# Nanobody designs against a Pseudomonas YbjN domain-containing protein

Target, a YbjN domain-containing protein from Pseudomonas: MSIKKKKFRSLLASLNYDIDEVEDGVIYFKSENFIYRLIFEGGNNGFVGFGFSVAIDEVDNNVGQQEVERYINSTYKIMKCFYDDAGLVLSCEGFAINDEEFIRLAKFSVASMSYAYAELCEKFPSAV

Starting nanobody (numbered sequentially, without an antibody numbering scheme): QVQLVESGGGLVQAGGSLRLSCAASGRSVSNRIIGWFRQAQGKEREFVATIVMEPGITYYTNSVKGRFTISRDDATNTVYLQMNSLKPEDTAIYYCAAAKGPRVDDSREVEAVNYWGQGTQVTVSS

This is the structural model for those sequences.
Amino acid sequence: MSIKKKKFRSLLASLNYDIDEVEDGVIYFKSENFIYRLIFEGGNNGFVGFGFSVAIDEVDNNVGQQEVERYINSTYKIMKCFYDDAGLVLSCEGFAINDEEFIRLAKFSVASMSYAYAELCEKFPSAV
Amino acid sequence: QVQLVESGGGLVQAGGSLRLSCAASGRSVSNRIIGWFRQAQGKEREFVATIVMEPGITYYTNSVKGRFTISRDDATNTVYLQMNSLKPEDTAIYYCAAAKGPRVDDSREVEAVNYWGQGTQVTVSS
């Protein structure tokens, strides 16, 4: 396990996030019964991404999905929202070159994605 | 739509083994929580085991821990339930189930299941 992966695992644990599964370049963890992923690209640039995915049951709801994408992408900071073959994706990405920046980004990302999901369930129930 | 096709049920003597398969296809399978529920005659459908498809985290009801193993094949989105040391009380119709996620605790509740397979009978004789 790389030094960077060991560091990130330790930092996530210090936030009381439960580490579930560790793969090359990705750490899965739980907070309040939701599964998140931390994606790090390796190297020394400090770029990391926090992700959250939701399976989609509705077929051919392209209009509602475009509205969700527009809403999240224009309303939330540092968050991307898109649909792929696997469903709805929320992603918070940024640079974190030290532990304090990582912790701040992790807490903000987890809180923002969980809040956004709850809001989408309320405002766009047919698209989530 | 998600389609779930079970196979592998049958009659087996107590102490024996069976392997159930669930071929999952359709939208968003990789983001789902897939698993097995069972329903004995005259009883309510109950949780047996689930796997979070990404990254493969597993959960089991207490009565099957150590005897049953749930697993997946990433290439085919097929979920397996290896059932060892079978007991007559394991006799039931076994249903493959898919839940939306992302909330893991909901995946162990009948009410959170979005799609069901047709079921496969497992009969364990004494």

All structures here were computed, and every verdict on binding is a prediction drawn from the modeled interface rather than a measurement.

Design 1. The starting nanobody, the first reference, received arginine in place of Ser30 (CDR1) and serine in place of Pro55 (CDR2). Ser30 had grazed target Ala86, and Pro55 had rested on target Glu21 and Tyr28. The pair was predicted to improve binding, and this design became the reference. Arg30 formed salt bridges with target Asp84 and Asp85 and packed on Ala86, while Ser55 stayed against Tyr28. Binder Glu54 also traded an unfavorable approach to target Glu23 for a salt bridge with Arg37. Better charge pairing probably helped, though the two substitutions shared the result.

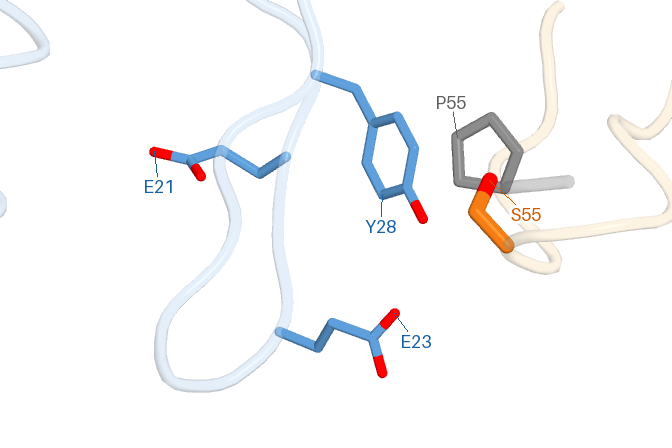
Serine in place of Pro55 near target Glu21, Glu23 and Tyr28, with the old side chain gray, the new one orange and target residues blue. The close-ups each come from a single predicted structure, whose polar contacts are dashed; the text goes by what most predictions agree on, which may be fewer bonds.

Design 2. Leucine went in place of Gly101, a CDR3 residue in slight contact with Ser53 and Val54 on a target strand. The design scored far below the reference and was dropped. It could not be placed on the target with confidence, perhaps because a branched hydrophobic side chain fit poorly there.

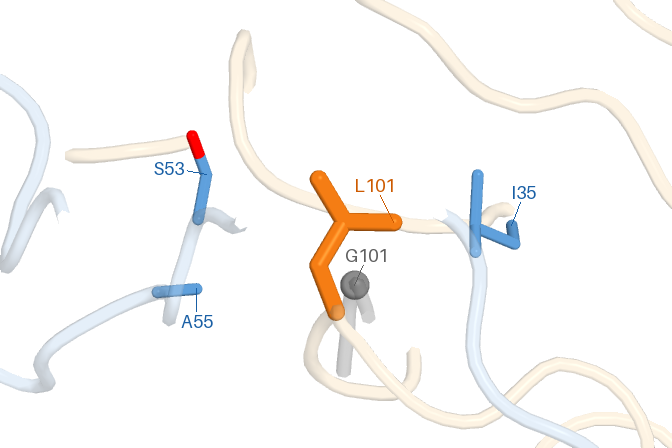
Leucine in place of Gly101, with target Ile35, Ser53 and Ala55.

Design 3. CDR1 took serine in place of Arg30 and tyrosine in place of Arg32. Arg30 had paired with target Asp84 and Asp85, while Arg32 had packed on target Ala55 and paired with Asp57. A much weaker binder was expected, and neither substitution was kept. No reliable pose emerged. Removing two positive charges that faced aspartates was a plausible cause.

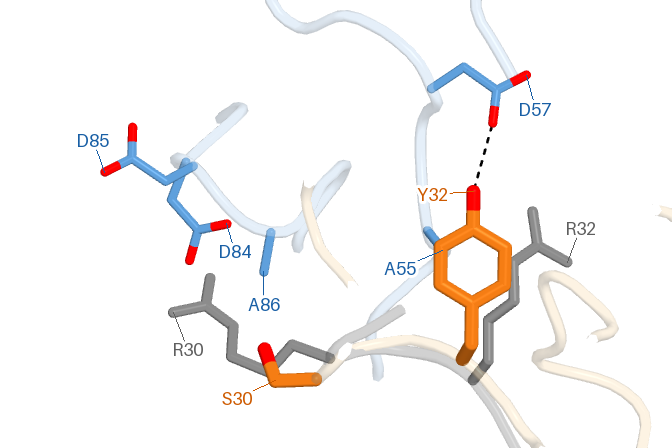
Tyrosine in place of Arg32 and serine in place of Arg30, with target Ala55, Asp57, Asp84, Asp85 and Ala86.

Design 4. The sole substitution was asparagine in place of Arg30, the partner of target Asp84, Asp85 and Ala86. It was predicted to impair binding, so arginine stayed. Asn30 made no lasting contact, and binder Glu54 lost a hydrogen bond to target Tyr28. A short, neutral amide apparently could not replace arginine's reach and charge.

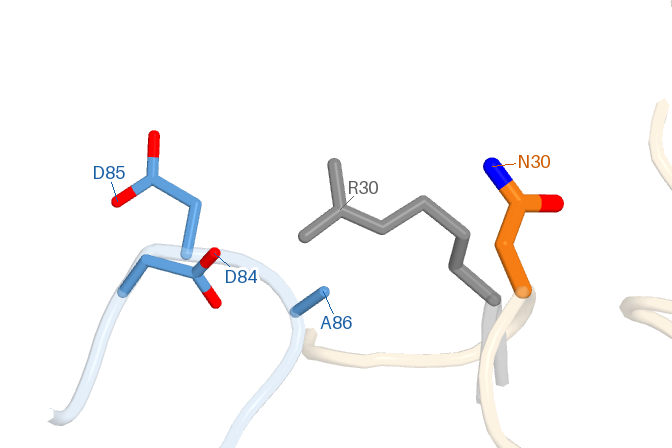
Asparagine in place of Arg30, with target Asp84, Asp85 and Ala86.

Design 5. This design combined tyrosine in place of Arg30, isoleucine in place of Tyr59 (CDR2) and glutamine in place of Asp106 (CDR3). Arg30 had held its two salt bridges, Tyr59 had brushed target Asp20, Lys30 and Ile35, and Asp106 had no steady partner. The combination was inferior by the score and was set aside. Tyr30 hydrogen-bonded to target Tyr28, while Ile59 and Gln106 made no steady contact. New bonds from binder Gly56 and Arg72 to target Glu21 seemingly did not offset the lost salt bridges, although the other substitutions may also have cost something.

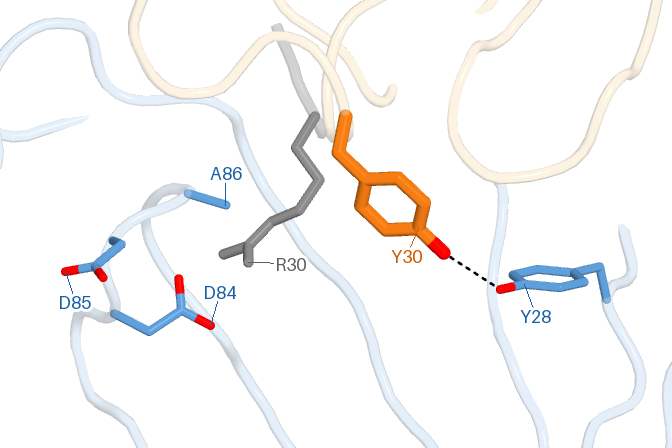
Tyrosine in place of Arg30, with target Tyr28, Asp84, Asp85 and Ala86.

Design 6. Glutamine was put in place of Arg27 (CDR1) and asparagine in place of Gly101. Arg27 had skimmed target Ile56, Val59, Asp85 and Ala86, and Gly101 had skimmed Ser53 and Val54. Predicted binding was essentially unchanged, and the reference stood. Gln27 hydrogen-bonded to the backbone of target Val59, and Asn101 lightly touched target Phe34 and Tyr117. Position 101 could evidently hold a modest polar side chain, at least alongside Gln27.

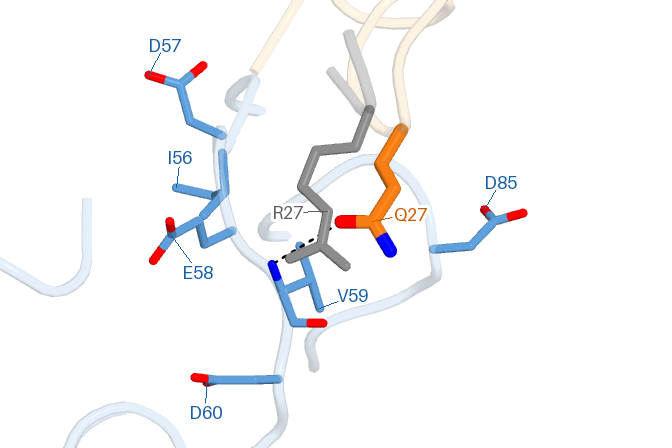
Glutamine in place of Arg27, with target Ile56, Asp57, Glu58, Val59, Asp60 and Asp85.

Design 7. Asparagine was tried in place of Ser28, a CDR1 residue that had packed on target Ala55 and hydrogen-bonded to Asp57. The design scored below the reference and was not retained. Asn28 packed on target Ala55 and Ala86 but bonded to the Ile56 backbone instead. The small hydroxyl may have been better positioned for the Asp57 carboxylate.

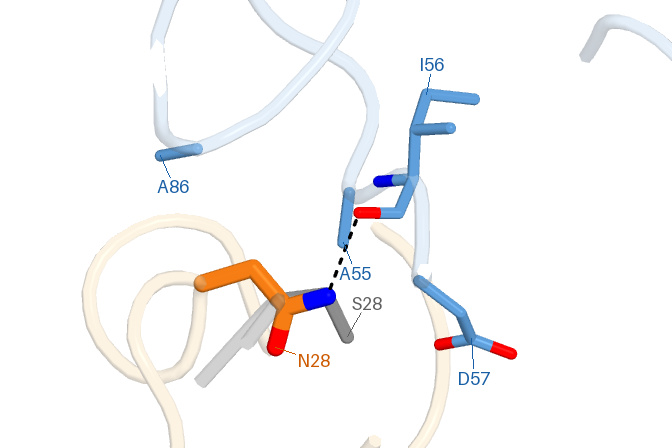
Asparagine in place of Ser28, with target Ala55, Ile56, Asp57 and Ala86.

Design 8. CDR2 received methionine in place of Ser55, which had lain against target Tyr28. This was predicted to diminish binding sharply, and serine remained. The model gave no dependable pose. Since proline and serine had both been accommodated, methionine may have been too long for the site.

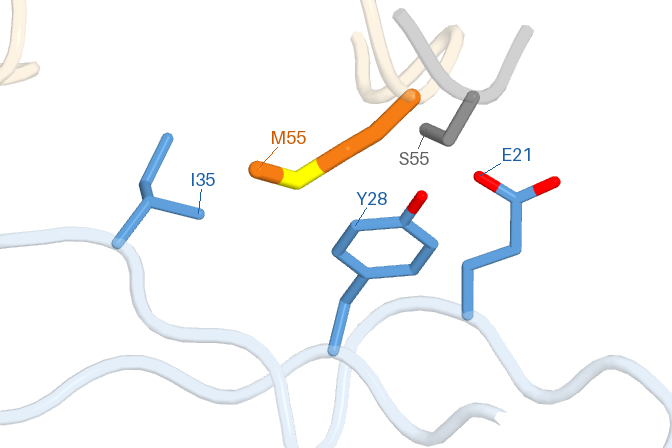
Methionine in place of Ser55, with target Glu21, Tyr28 and Ile35.

Design 9. Glutamine went in place of Arg103, a CDR3 residue packed on target Phe34. The design was superior by the score and became the reference. Gln103 kept that packing, and binder Ile57 lost contact with target Glu21. The contacts did not explain the gain, though the arginine had had no salt bridge to lose.

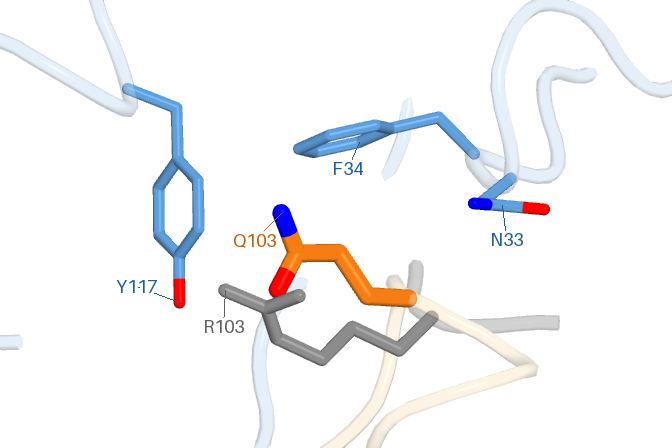
Glutamine in place of Arg103, with target Asn33, Phe34 and Tyr117.

Design 10. The substitution was glycine in place of Ile57, which had packed from CDR2 onto target Asp20 and Ile35. A stronger binder was expected, and it took over as the reference. The Gly57 backbone hydrogen-bonded to target Asp20, which binder Ser55 now also packed on and bonded to. Binder Lys100 gained a bond to the target's Ala55 backbone. Removing a hydrophobic side chain probably let the loop offer the carboxylate polar partners.

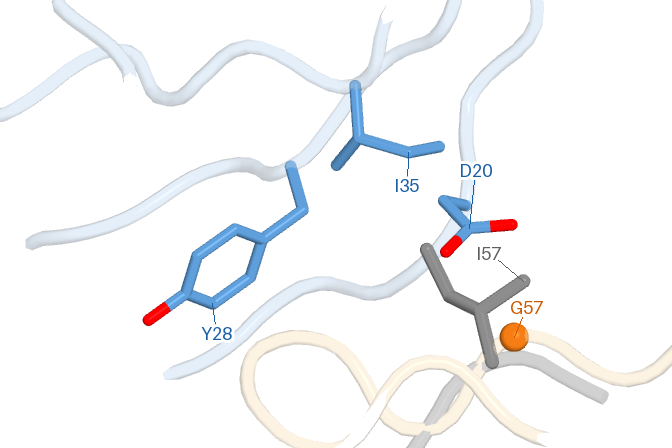
Glycine in place of Ile57, with target Asp20, Tyr28 and Ile35.

Design 11. Leucine in place of Gly101 was tested on the updated reference, where the glycine lightly touched target Val54 and Tyr117. It was predicted to impair binding and was discarded. Leu101 only grazed target Ile35, Ser53, Val54 and Ala55. Meanwhile binder Ser28 lost target Ala55 and Asp57, and binder Val52 lost Ile35. Leucine appeared to unsettle other contacts without packing well itself.

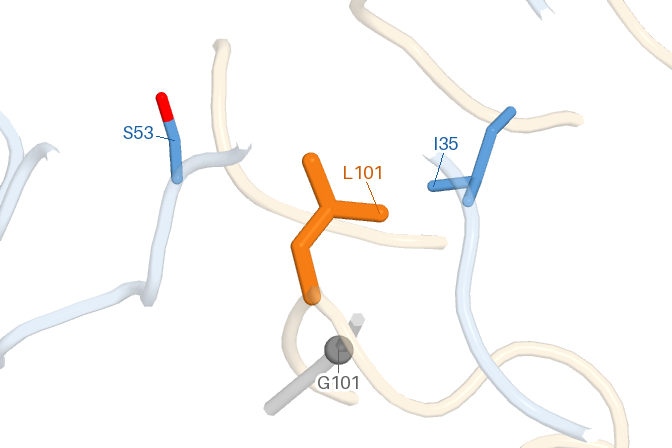
Leucine in place of Gly101, with target Ile35 and Ser53.

Design 12. This design carried lysine in place of Arg27, proline in place of Arg32 and aspartate in place of Gly57. Arg27 had brushed target Asp85 and Ala86, Arg32 had engaged Ala55 and Asp57, and Gly57 had bonded to Asp20. It scored far below the reference, which was retained. No trustworthy pose was found. Proline could not supply the salt bridge, and the new aspartate may have repelled target Asp20, but neither effect was isolated.

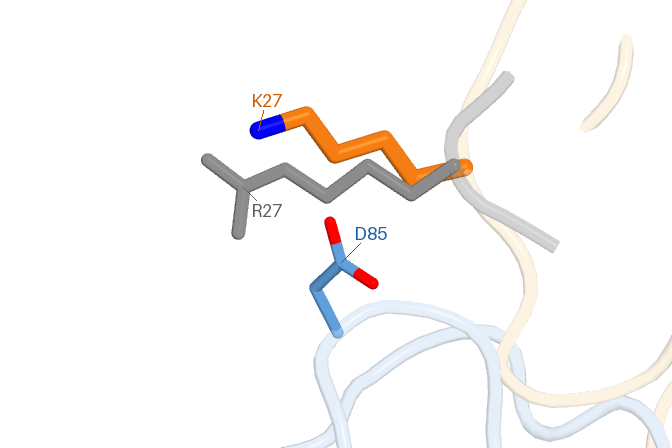
Lysine in place of Arg27 near target Asp85, with the variant superimposed on the earlier design's pose.

Design 13. The substitutions were phenylalanine in place of Asn31 (CDR1), lysine in place of Arg32 and methionine in place of Pro102 (CDR3). Asn31 had packed on target Ala55 and Ala86 and bonded to the latter's backbone, and Arg32 had paired with Asp57. Pro102 had nestled among target Phe34, Phe52, Val54 and Tyr117, with a backbone hydrogen bond to Ile35. The set was predicted to diminish binding greatly and was abandoned. Its pose was uncertain. Lysine preserved the charge, so bulk at 31 or loss of the rigid proline were reasonable suspects, though any of the three could have been responsible.

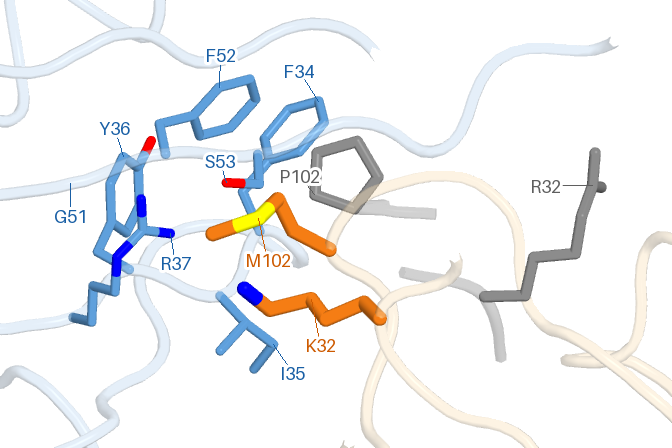
Methionine in place of Pro102 and lysine in place of Arg32, with target Phe34, Ile35, Tyr36, Arg37, Gly51, Phe52 and Ser53.

Design 14. CDR2 took isoleucine in place of Val52, and CDR3 took glycine in place of Ala99 and asparagine in place of Asp105. Val52 had packed on target Ile35, Ala99 had no steady partner, and Asp105 had packed on and hydrogen-bonded to target Asn33. Together they were predicted to boost binding, giving a new reference. Ile52 and Asn105 kept the same partners, and Gly99 had none. Binder Arg27 gained packing on target Asp85, and binder Val104 shifted its packing from target Ile35 to Asn33. A fuller hydrophobic contact or one less negative charge may have helped, but no substitution could be singled out.

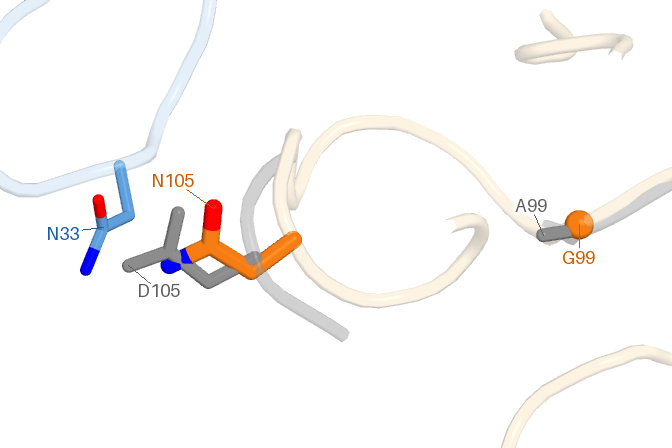
Asparagine in place of Asp105 and glycine in place of Ala99, with target Asn33.

Design 15. Serine was placed at Asn31, which had touched target Ala55 and Ala86 and bonded to the Ala86 backbone. The design was markedly inferior by the score, so asparagine stayed. Ser31 kept only Ala55, while binder Arg27 lost target Asp85 and binder Ser28 lost Ala55 and Asp57. The longer amide probably anchored this whole stretch of CDR1.

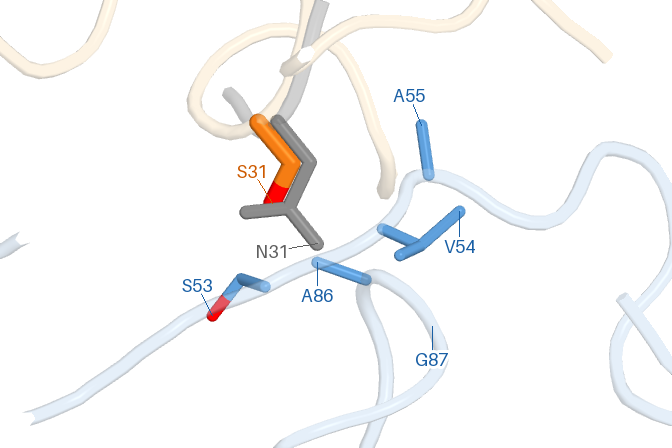
Serine in place of Asn31, with target Ser53, Val54, Ala55, Ala86 and Gly87.

Design 16. CDR3 received valine in place of Asn105 and threonine in place of Tyr115. These had packed on and hydrogen-bonded to target Asn33 and Asp57, respectively. The result was expected to be a far weaker binder and was not carried forward. Neither new residue held a contact, and binder Ser55 and Gly57 loosened from target Asp20. Valine's side chain could not hydrogen-bond and threonine likely lacked the reach, though their separate costs were unknown.

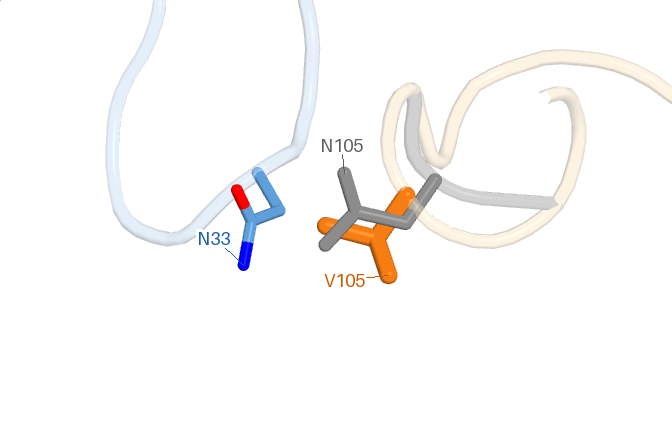
Valine in place of Asn105, with target Asn33.

Design 17. Glutamate went in place of Lys100, a CDR3 residue that had packed on target Val54 and hydrogen-bonded to the backbones of Ala55 and Val128. It was predicted to impair binding severely, and lysine was kept. The complex could not be modeled with confidence. The charge reversal removed a hydrogen-bond donor and may have brought repulsion from an acidic surface.

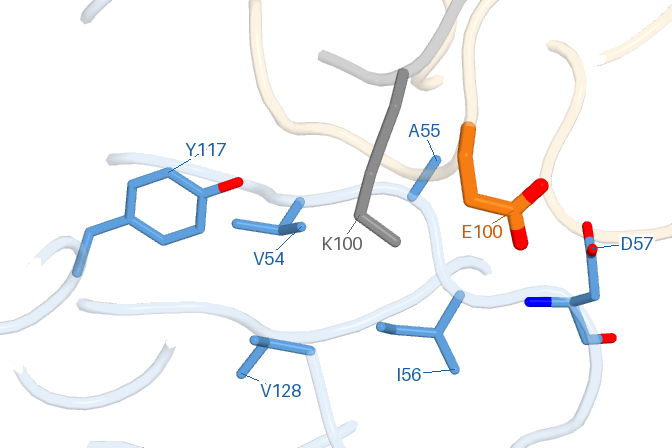
Glutamate in place of Lys100 with target Val54, Ala55, Ile56, Asp57, Tyr117 and Val128, the variant superimposed on the earlier design's pose.

Design 14 was the best overall, scoring far above the start with a confidently modeled interface. It carried Arg30, Ile52, Ser55, Gly57, Gly99, Gln103 and Asn105.

Final nanobody: QVQLVESGGGLVQAGGSLRLSCAASGRSVRNRIIGWFRQAQGKEREFVATIIMESGGTYYTNSVKGRFTISRDDATNTVYLQMNSLKPEDTAIYYCAAGKGPQVNDSREVEAVNYWGQGTQVTVSS

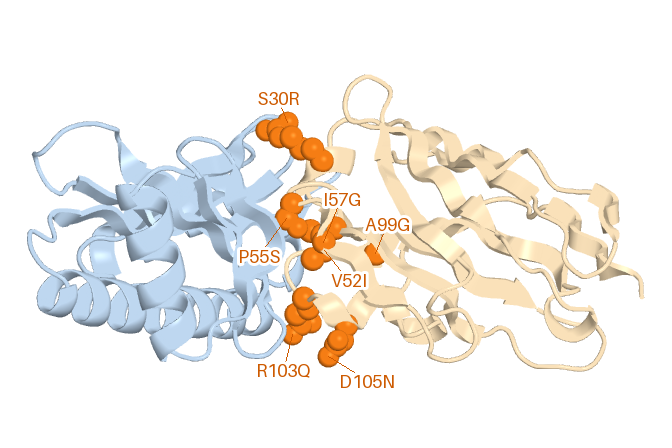
The final complex, with the target pale blue, the binder pale orange and side chains differing from the start as orange spheres.

For this target, the predictions favored a CDR1 with positive charge facing the aspartates: Arg30 for target Asp84 and Asp85, and Arg32 for Asp57. Alongside these, they favored the hydroxyl of Ser28 toward target Asp57 and the amide of Asn31 toward the Ala86 backbone. In CDR2 they favored small residues at 55 and 57 near target Tyr28 and Asp20, with an aliphatic residue at 52 on Ile35 and Glu54 opposite Arg37.

In CDR3, the favored design had Lys100 bonding to the target backbone, Pro102 among the target's aromatic residues and neutral Gln103 on target Phe34. Val104 and Asn105 held target Asn33, and Tyr115 reached Asp57. Support for binder positions 32, 52, 102, 105 and 115 came only from contacts and combined substitutions. The predictions argued against losing the charge at 30, reversing it at 100, lengthening Ser28, shortening Asn31, or placing methionine at 55 or leucine at 101.